Nanobody variants against ribosomal RNA small subunit methyltransferase G

The target was ribosomal RNA small subunit methyltransferase G from Betaproteobacteria, possibly a single domain of it. All structures and binding outcomes here were computed, not measured.

Target sequence: MGLQLSPQALEQLGLLLQLLAKWNRVHNLTSLAESRWVSHHLLDSLSIVSILPDGRLIDVGSGGGFPGLPVAIAEPNREIVLLDSSHKKTAFLRQAVAELGLANVAVETARSESYRPEAAFDVVVSRAFSDLKSFLTLAGHLCREGGTLLAMKGAMPRGELDELPPGAVRQTVQLEVPMIDAQRHAVFLNPPAARIG

Starting nanobody: QVQLVESGGALVQPGGSLRLSCAASGFTHRAIFMRWYRQAPGKEREWVAGINLQNGLVKYEDSVKGRFTISRDDARNTVYLQMNSLKPEDTAVYYCAKGGMHLYSSSYAWWGQGTQVTVSS

Co-folded model of the target and the binder:
Amino acid sequence: MGLQLSPQALEQLGLLLQLLAKWNRVHNLTSLAESRWVSHHLLDSLSIVSILPDGRLIDVGSGGGFPGLPVAIAEPNREIVLLDSSHKKTAFLRQAVAELGLANVAVETARSESYRPEAAFDVVVSRAFSDLKSFLTLAGHLCREGGTLLAMKGAMPRGELDELPPGAVRQTVQLEVPMIDAQRHAVFLNPPAARIG
Amino acid sequence: QVQLVESGGALVQPGGSLRLSCAASGFTHRAIFMRWYRQAPGKEREWVAGINLQNGLVKYEDSVKGRFTISRDDARNTVYLQMNSLKPEDTAVYYCAKGGMHLYSSSYAWWGQGTQVTVSS
Repeated sequence: MGLQLSPQALEQLGLLLQLLAKWNRVHNLTSLAESRWVSHHLLDSLSIVSILPDGRLIDVGSGGGFPGLPVAIAEPNREIVLLDSSHKKTAFLRQAVAELGLANVAVETARSESYRPEAAFDVVVSRAFSDLKSFLTLAGHLCREGGTLLAMKGAMPRGELDELPPGAVRQTVQLEVPMIDAQRHAVFLNPPAARIG
Repeated sequence: QVQLVESGGALVQPGGSLRLSCAASGFTHRAIFMRWYRQAPGKEREWVAGINLQNGLVKYEDSVKGRFTISRDDARNTVYLQMNSLKPEDTAVYYCAKGGMHLYSSSYAWWGQGTQVTVSS
């Protein structure tokens, strides 16, 4: 992966997994077996850090905090909002942010289509949407003009790409995620056409 | 109309104390991130301190740790910067900012007008 993490970041990632284990026993924050959390939650999330554009980031459908919390730990100077509509999940996220001491992270409980921040984000990331069209439709307004939506996908989503309007797809990047033997991709999308003012 | 108004800047002797205030008004959403910056003559604006208003976590630039304290009064939509043990190198115009890019970025959507702090014998 080539990513350099400070000793503090490594400690924070370990604490995140401990918190997830504790909370997951009660709240079912992830269905993934604990033996796969390093590879499929931490390393998968960290795989996008080197390709993220600069700026404010929102993680839509953050769930147990992936990819948003590993990104925040790796980049402590980036402002990050974790958005999820589930009160149980955002309660976990608020606790994790507090215990990890992440001053750069805020948590919001809302549906993506209803969330109206005063300023749009430079980067809108998600691992949670079932398809790219829904991602653009329900979260595109969160991305500023000229910003980036980034969808984390497994296999190349050829059918989903074909359903998008012309110009929506900027690029697709194959990710190299250690300890995962399945394909992983990041899809960079342009935000929906905004009014020309 | 959206406003951030800083106040409390003054001339003080080295070793003195000041408390700066940043009052926010006119915003349609509660501020989540509030930060203090300063700019000395002929220098770039630099980040000093920040507060996450959602959970109370604070962060300080290394040269001010232990001397400066950021705090808040949610009822008044005001953030404070208590500055103790002031040094001549703390002389600057101090700005508050709402919203956020990176902690060291100046790409905030809203800035105050600034308040002058001068530390001189």

Residues are numbered sequentially along each chain, not by an antibody scheme. In the starting design, the binder's CDR1 laid Ile32 and Phe33 against the target strand around Ala106, while binder Thr28 and His29 met the target loop around Glu118. In CDR2, Asn52 and Gln54 hydrogen-bonded to that strand's backbone, and Leu57 covered the loop preceding it. CDR3 lay near target Arg56 and Asn77. Each candidate was built from, and compared with, the best design so far, called the incumbent.

1. Leu57→Tyr made predicted binding much weaker. The leucine had rested against target Gly101, Leu102 and Ala103, and with tyrosine the binder could not be placed reliably. A large, polar-tipped ring may suit this loop poorly.

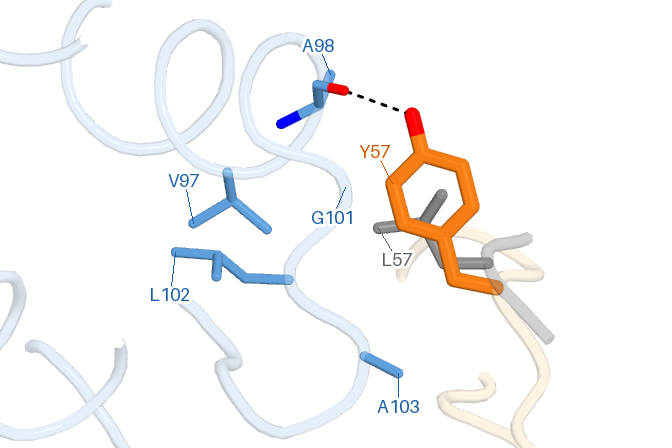
Leu57→Tyr near target Gly101, Leu102 and Ala103, with the old side chain gray, the new one orange and target residues blue. In every panel, a dashed line is a polar contact in that particular model; the text goes by what most predictions agree on, which may be fewer bonds.

2. Phe33→Leu left the candidate far less likely to bind, by the model. The ring had covered target Glu79 and Asn104 through Ala106. No dependable pose emerged for leucine, which suggests that hydrophobicity alone could not replace a broad aromatic face.

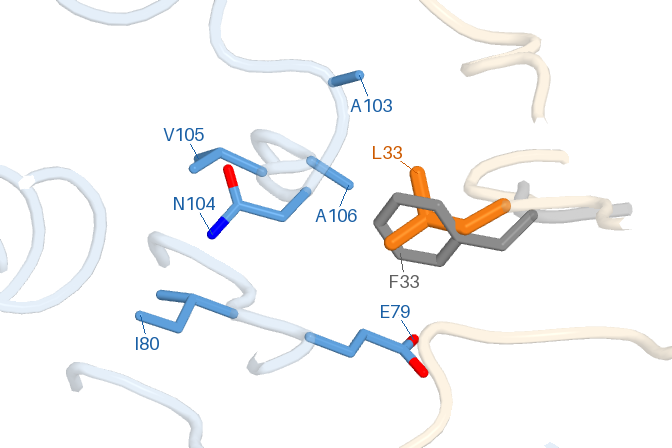
Phe33→Leu beside target Glu79, Asn104, Val105 and Ala106.

3. Thr28→Lys with Arg35→Trp had a positive predicted effect, and this candidate became the incumbent. Lys28 kept the backbone hydrogen bond to target Glu118 but lost threonine's side-chain bond. Trp35 replaced a salt bridge to target Glu79 with a hydrogen bond, which its indole can donate. This comparison alone could not divide the credit.

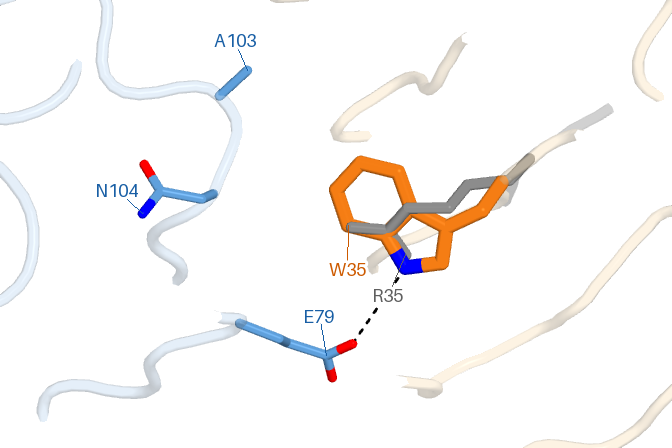
Arg35→Trp beside target Glu79, Ala103 and Asn104.

4. Ala31→Thr and Tyr108→Lys were together expected to give a stronger binder, and both were carried forward. Neither residue at binder position 31 touched the target steadily. In CDR3, Tyr108 had leaned on target Arg144, whereas lysine only grazed target Ala119. Binder Ser107 gained a hydrogen bond to target Asp122, so the benefit may have been indirect.

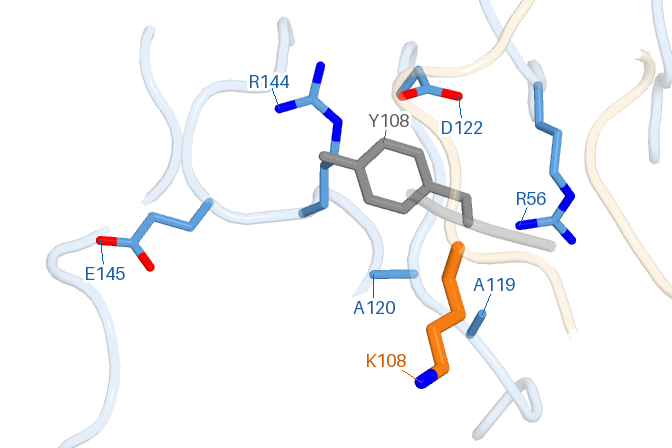
Tyr108→Lys near target Ala119, Asp122 and Arg144.

5. Gln54→Asp had a strongly negative predicted effect. Contact with target Ala106 survived, but the hydrogen bond to the backbone of target Val107 disappeared. Aspartate is shorter and charged, and probably could not satisfy the strand in this setting.

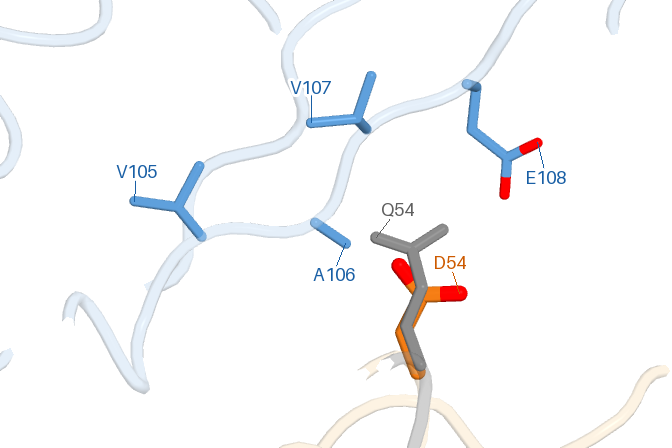
Gln54→Asp beside target Ala106 and Val107.

6. With Tyr104→Asn, predicted binding was stronger, giving a new incumbent. The CDR3 tyrosine had lain against target Asp54, while asparagine only brushed target Asp54, Gly55 and Asp122. These lighter contacts did not explain the gain.

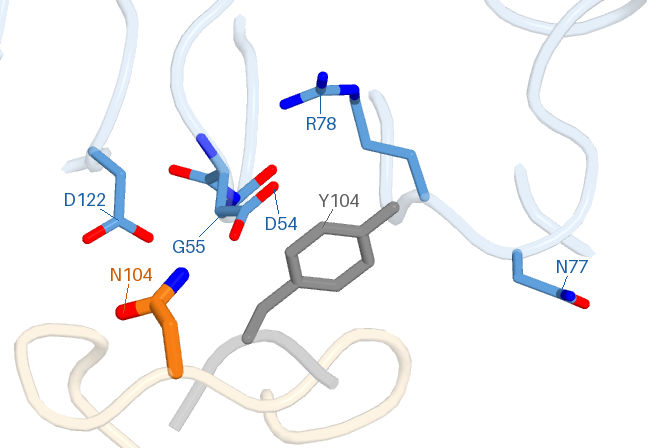
Tyr104→Asn near target Asp54, Gly55 and Asp122.

7. Gly100→Lys plus Ser107→Arg was expected to make a much weaker binder. Lys100, like the glycine, scarcely reached target Glu79. Arg107 lost serine's hydrogen bond to target Asp122, and binder Lys108 and Trp110 lost contacts with target Ala119 and Glu118. Despite acidic neighbours, neither new charge formed a salt bridge.

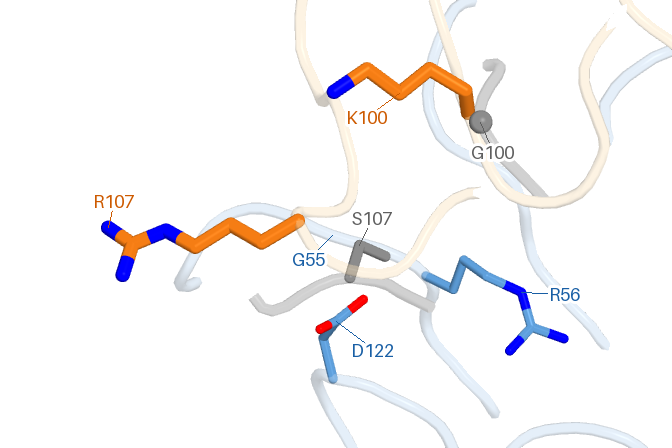
Gly100→Lys and Ser107→Arg with target Gly55, Arg56 and Asp122.

8. Trp35→Arg, a reversion, weakened predicted binding. The salt bridge to target Glu79 returned, as did one between binder Lys98 and target Glu118, while binder Lys108 left target Ala119. This isolated tryptophan as the preferred residue, perhaps because a neutral ring costs less to shield from water than a charge.

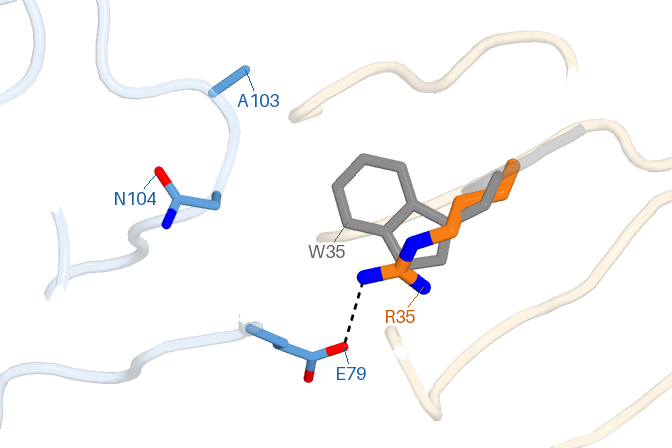
Trp35→Arg beside target Glu79, Ala103 and Asn104.

9. The candidate carrying Lys28→Arg and Trp110→Asn was less likely to bind, by the model. Arg28 touched target Glu118 without the former backbone hydrogen bond, and Asn110 gave up tryptophan's contacts with target Glu118 and Ala119. Binder His29 also lost its hydrogen bonds to that loop. Either mutation could have loosened the hold there.

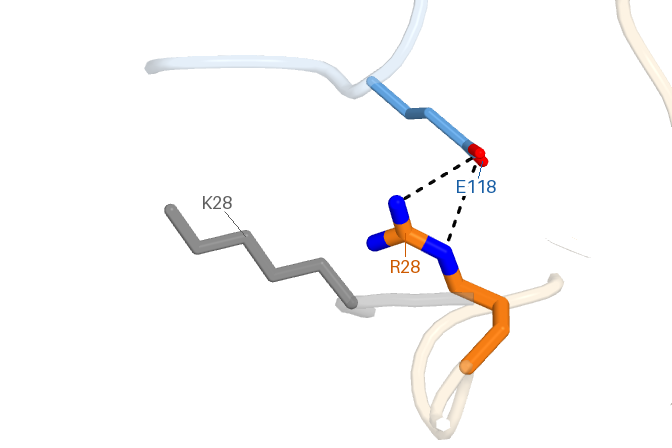
Lys28→Arg at target Glu118, with the old binder laid onto the new pose.

10. For Asn55→Pro with Val58→Leu, the predicted effect was strongly negative. These CDR2 positions had only skimmed the target. Proline stayed in faint contact with the target helix at Val97 and Ala98, and leucine made no lasting contact. Proline restricts the backbone and may have strained the loop, though its effect was not isolated.

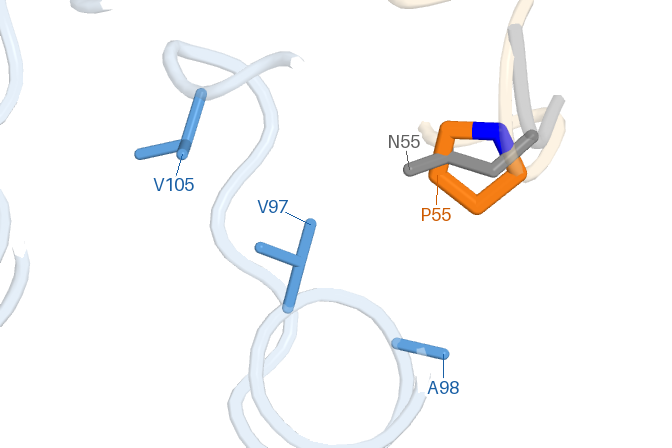
Asn55→Pro near target Val97, Ala98 and Val105.

11. Phe33→Met and His102→Phe gave much weaker predicted binding. Methionine touched the same target residues as the ring it replaced, and Phe102 kept target Asn77 while adding target Arg78. The contacts offered no explanation, although losing the flat ring at binder position 33 would fit the earlier leucine result.

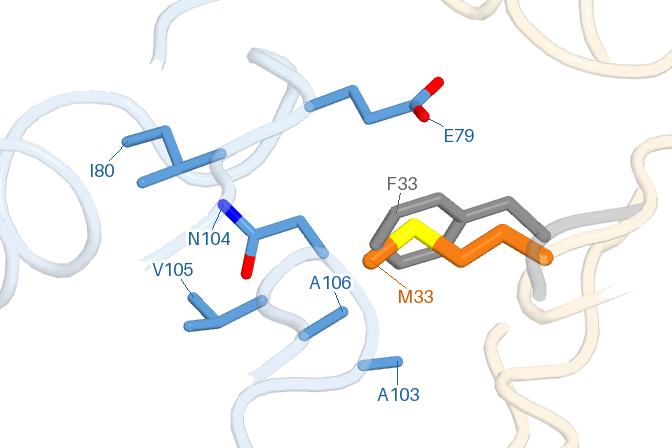
Phe33→Met beside target Glu79, Asn104, Val105 and Ala106.

12. Combining Phe27→Arg with Asn55→Pro made binding far less likely, by the model. Arg27 lost the ring's contact with target Glu118, and binder Lys28 and His29 lost their hydrogen bonds to the same loop. Proline again sat lightly by the target helix. The CDR1 disruption, the proline or both could have been responsible.

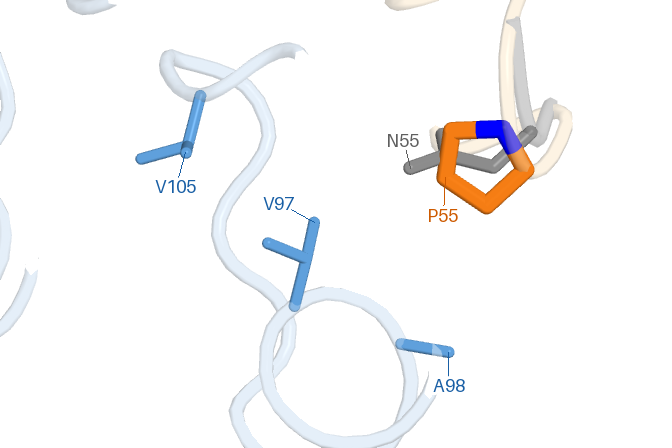
Asn55→Pro with target Val97, Ala98 and Val105.

13. Leu57→Tyr with Asn104→Glu was expected to yield a far weaker binder. Tyrosine hydrogen-bonded to the backbone of target Ala98 but gave up leucine's contacts with target Val97 and Leu102. Glu104 lay against target Asp54, pairing like charges. Both changes were plausible liabilities.

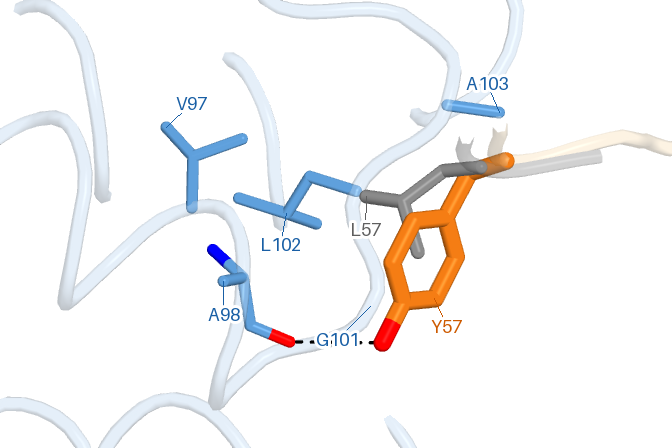
Leu57→Tyr among target Val97, Ala98, Gly101, Leu102 and Ala103.

14. Ile32→Tyr and Ser105→Arg made the candidate more likely to bind, by the model, and it became the incumbent. Isoleucine had touched only target Ala106. Tyrosine also reached target Val81 and Glu108, and hydrogen-bonded to target Glu108 and Tyr115. Elsewhere, binder Thr31 met target Glu118, and the backbone of binder Gly99 bonded to target Glu79. Binder position 105 had no steady contact either way, making tyrosine the likelier, though unproven, contributor.

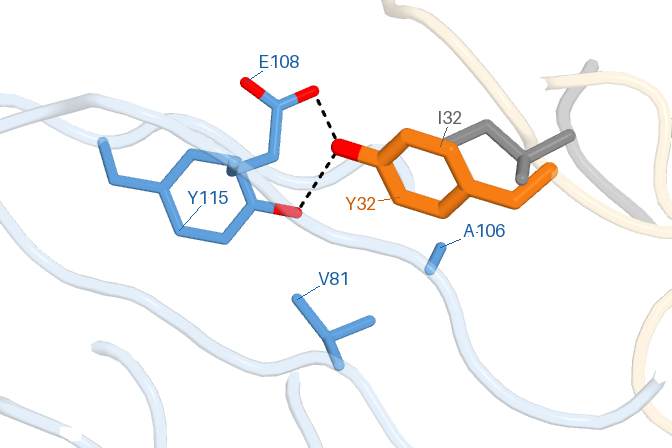
Ile32→Tyr among target Val81, Ala106, Glu108 and Tyr115.

15. Gln54→Asp with Asn104→Tyr left predicted binding about the same, so the incumbent stayed. This time aspartate kept the hydrogen bond to target Val107 and formed a salt bridge with target Arg94. Tyr104 met target Asp54, Asn77 and Arg78 and hydrogen-bonded to target Glu75. Each residue had been disfavored earlier, so their effects apparently depended on the surrounding sequence.

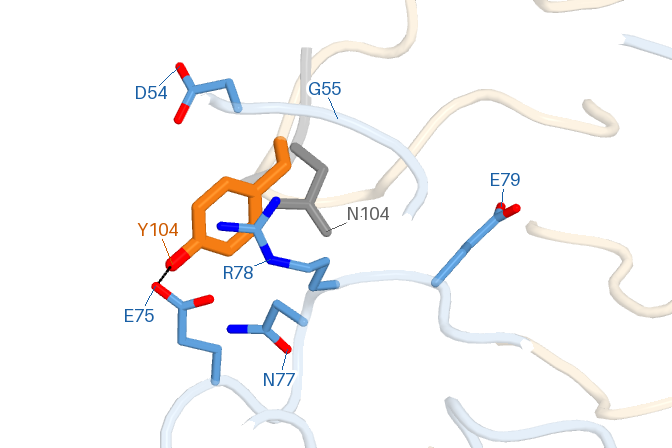
Asn104→Tyr near target Asp54, Glu75, Asn77 and Arg78.

16. Arg30→Ile plus Phe33→Val had a large negative predicted effect. Isoleucine removed a salt bridge to target Glu108, and valine retained only target Glu79, losing target Ala103 through Ala106. Binder His29 lost hydrogen bonds as well. The cost probably reflected this broad loss of CDR1 contact.

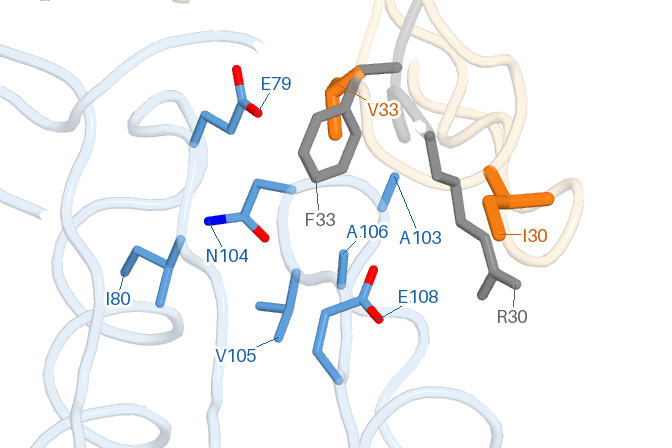
Arg30→Ile and Phe33→Val with target Glu79, Ala103 through Ala106, and Glu108.

17. With Phe33→His and Asn52→Asp, predicted binding was much weaker. Phe33 had covered the target strand, and Asn52 had hydrogen-bonded to the backbone of target Ala103 and Val105. The new pose was too uncertain to interpret, but a smaller polar ring and the loss of an amide donor could each have hurt.

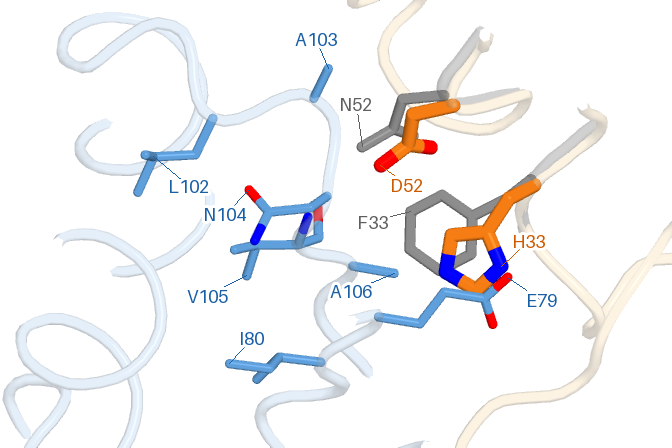
Phe33→His and Asn52→Asp near target Glu79, Ala103 and Val105, with the variant laid onto the earlier design's pose.

Candidate 14 was the best overall and was expected to be a much stronger binder than the start, with a confidently modelled interface. It carried Thr28→Lys, Ala31→Thr, Ile32→Tyr, Arg35→Trp, Tyr104→Asn, Ser105→Arg and Tyr108→Lys.

Final nanobody: QVQLVESGGALVQPGGSLRLSCAASGFKHRTYFMWWYRQAPGKEREWVAGINLQNGLVKYEDSVKGRFTISRDDARNTVYLQMNSLKPEDTAVYYCAKGGMHLNRSSKAWWGQGTQVTVSS

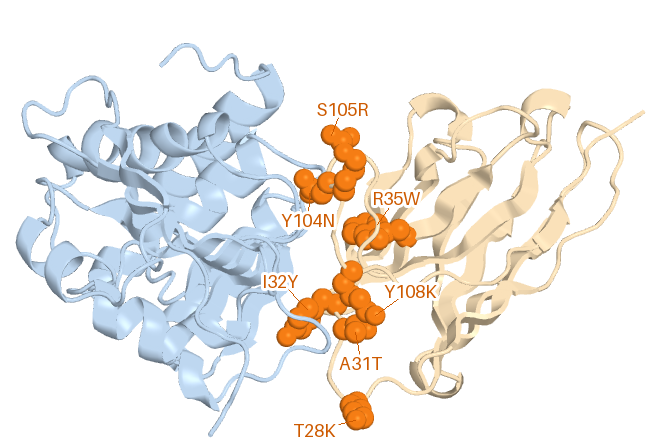
The final complex, with the target pale blue, the binder pale orange and side chains that differ from the start as orange spheres.

The predictions favor a binder that covers the target strand around Ala106 with aromatic side chains. Binder position 33 wants phenylalanine, since every candidate replacing it fared far worse. Tryptophan is preferred to arginine at binder position 35, facing target Glu79. Tyrosine appears to suit binder position 32, combining nonpolar contact with hydrogen bonds. In CDR2, the favored pattern is an aliphatic Leu57 against target Val97 and Leu102, with amides at binder positions 52 and 54 bonding to the target backbone, although aspartate at 54 was tolerated in one combination.

The preferred designs also hold the target's Glu118 loop through binder Phe27, Lys28, His29 and Trp110, and pair binder Arg30 with target Glu108 and binder Ser107 with target Asp122, though this evidence came from paired mutations. A small, neutral asparagine suffices at binder position 104. The predictions argue against tyrosine at binder position 57 and, less directly, against proline at 55 and long basic side chains at 100 and 107. They also give no automatic reward for a salt bridge, as the one between binder Lys98 and target Glu118 kept returning in candidates expected to bind more weakly.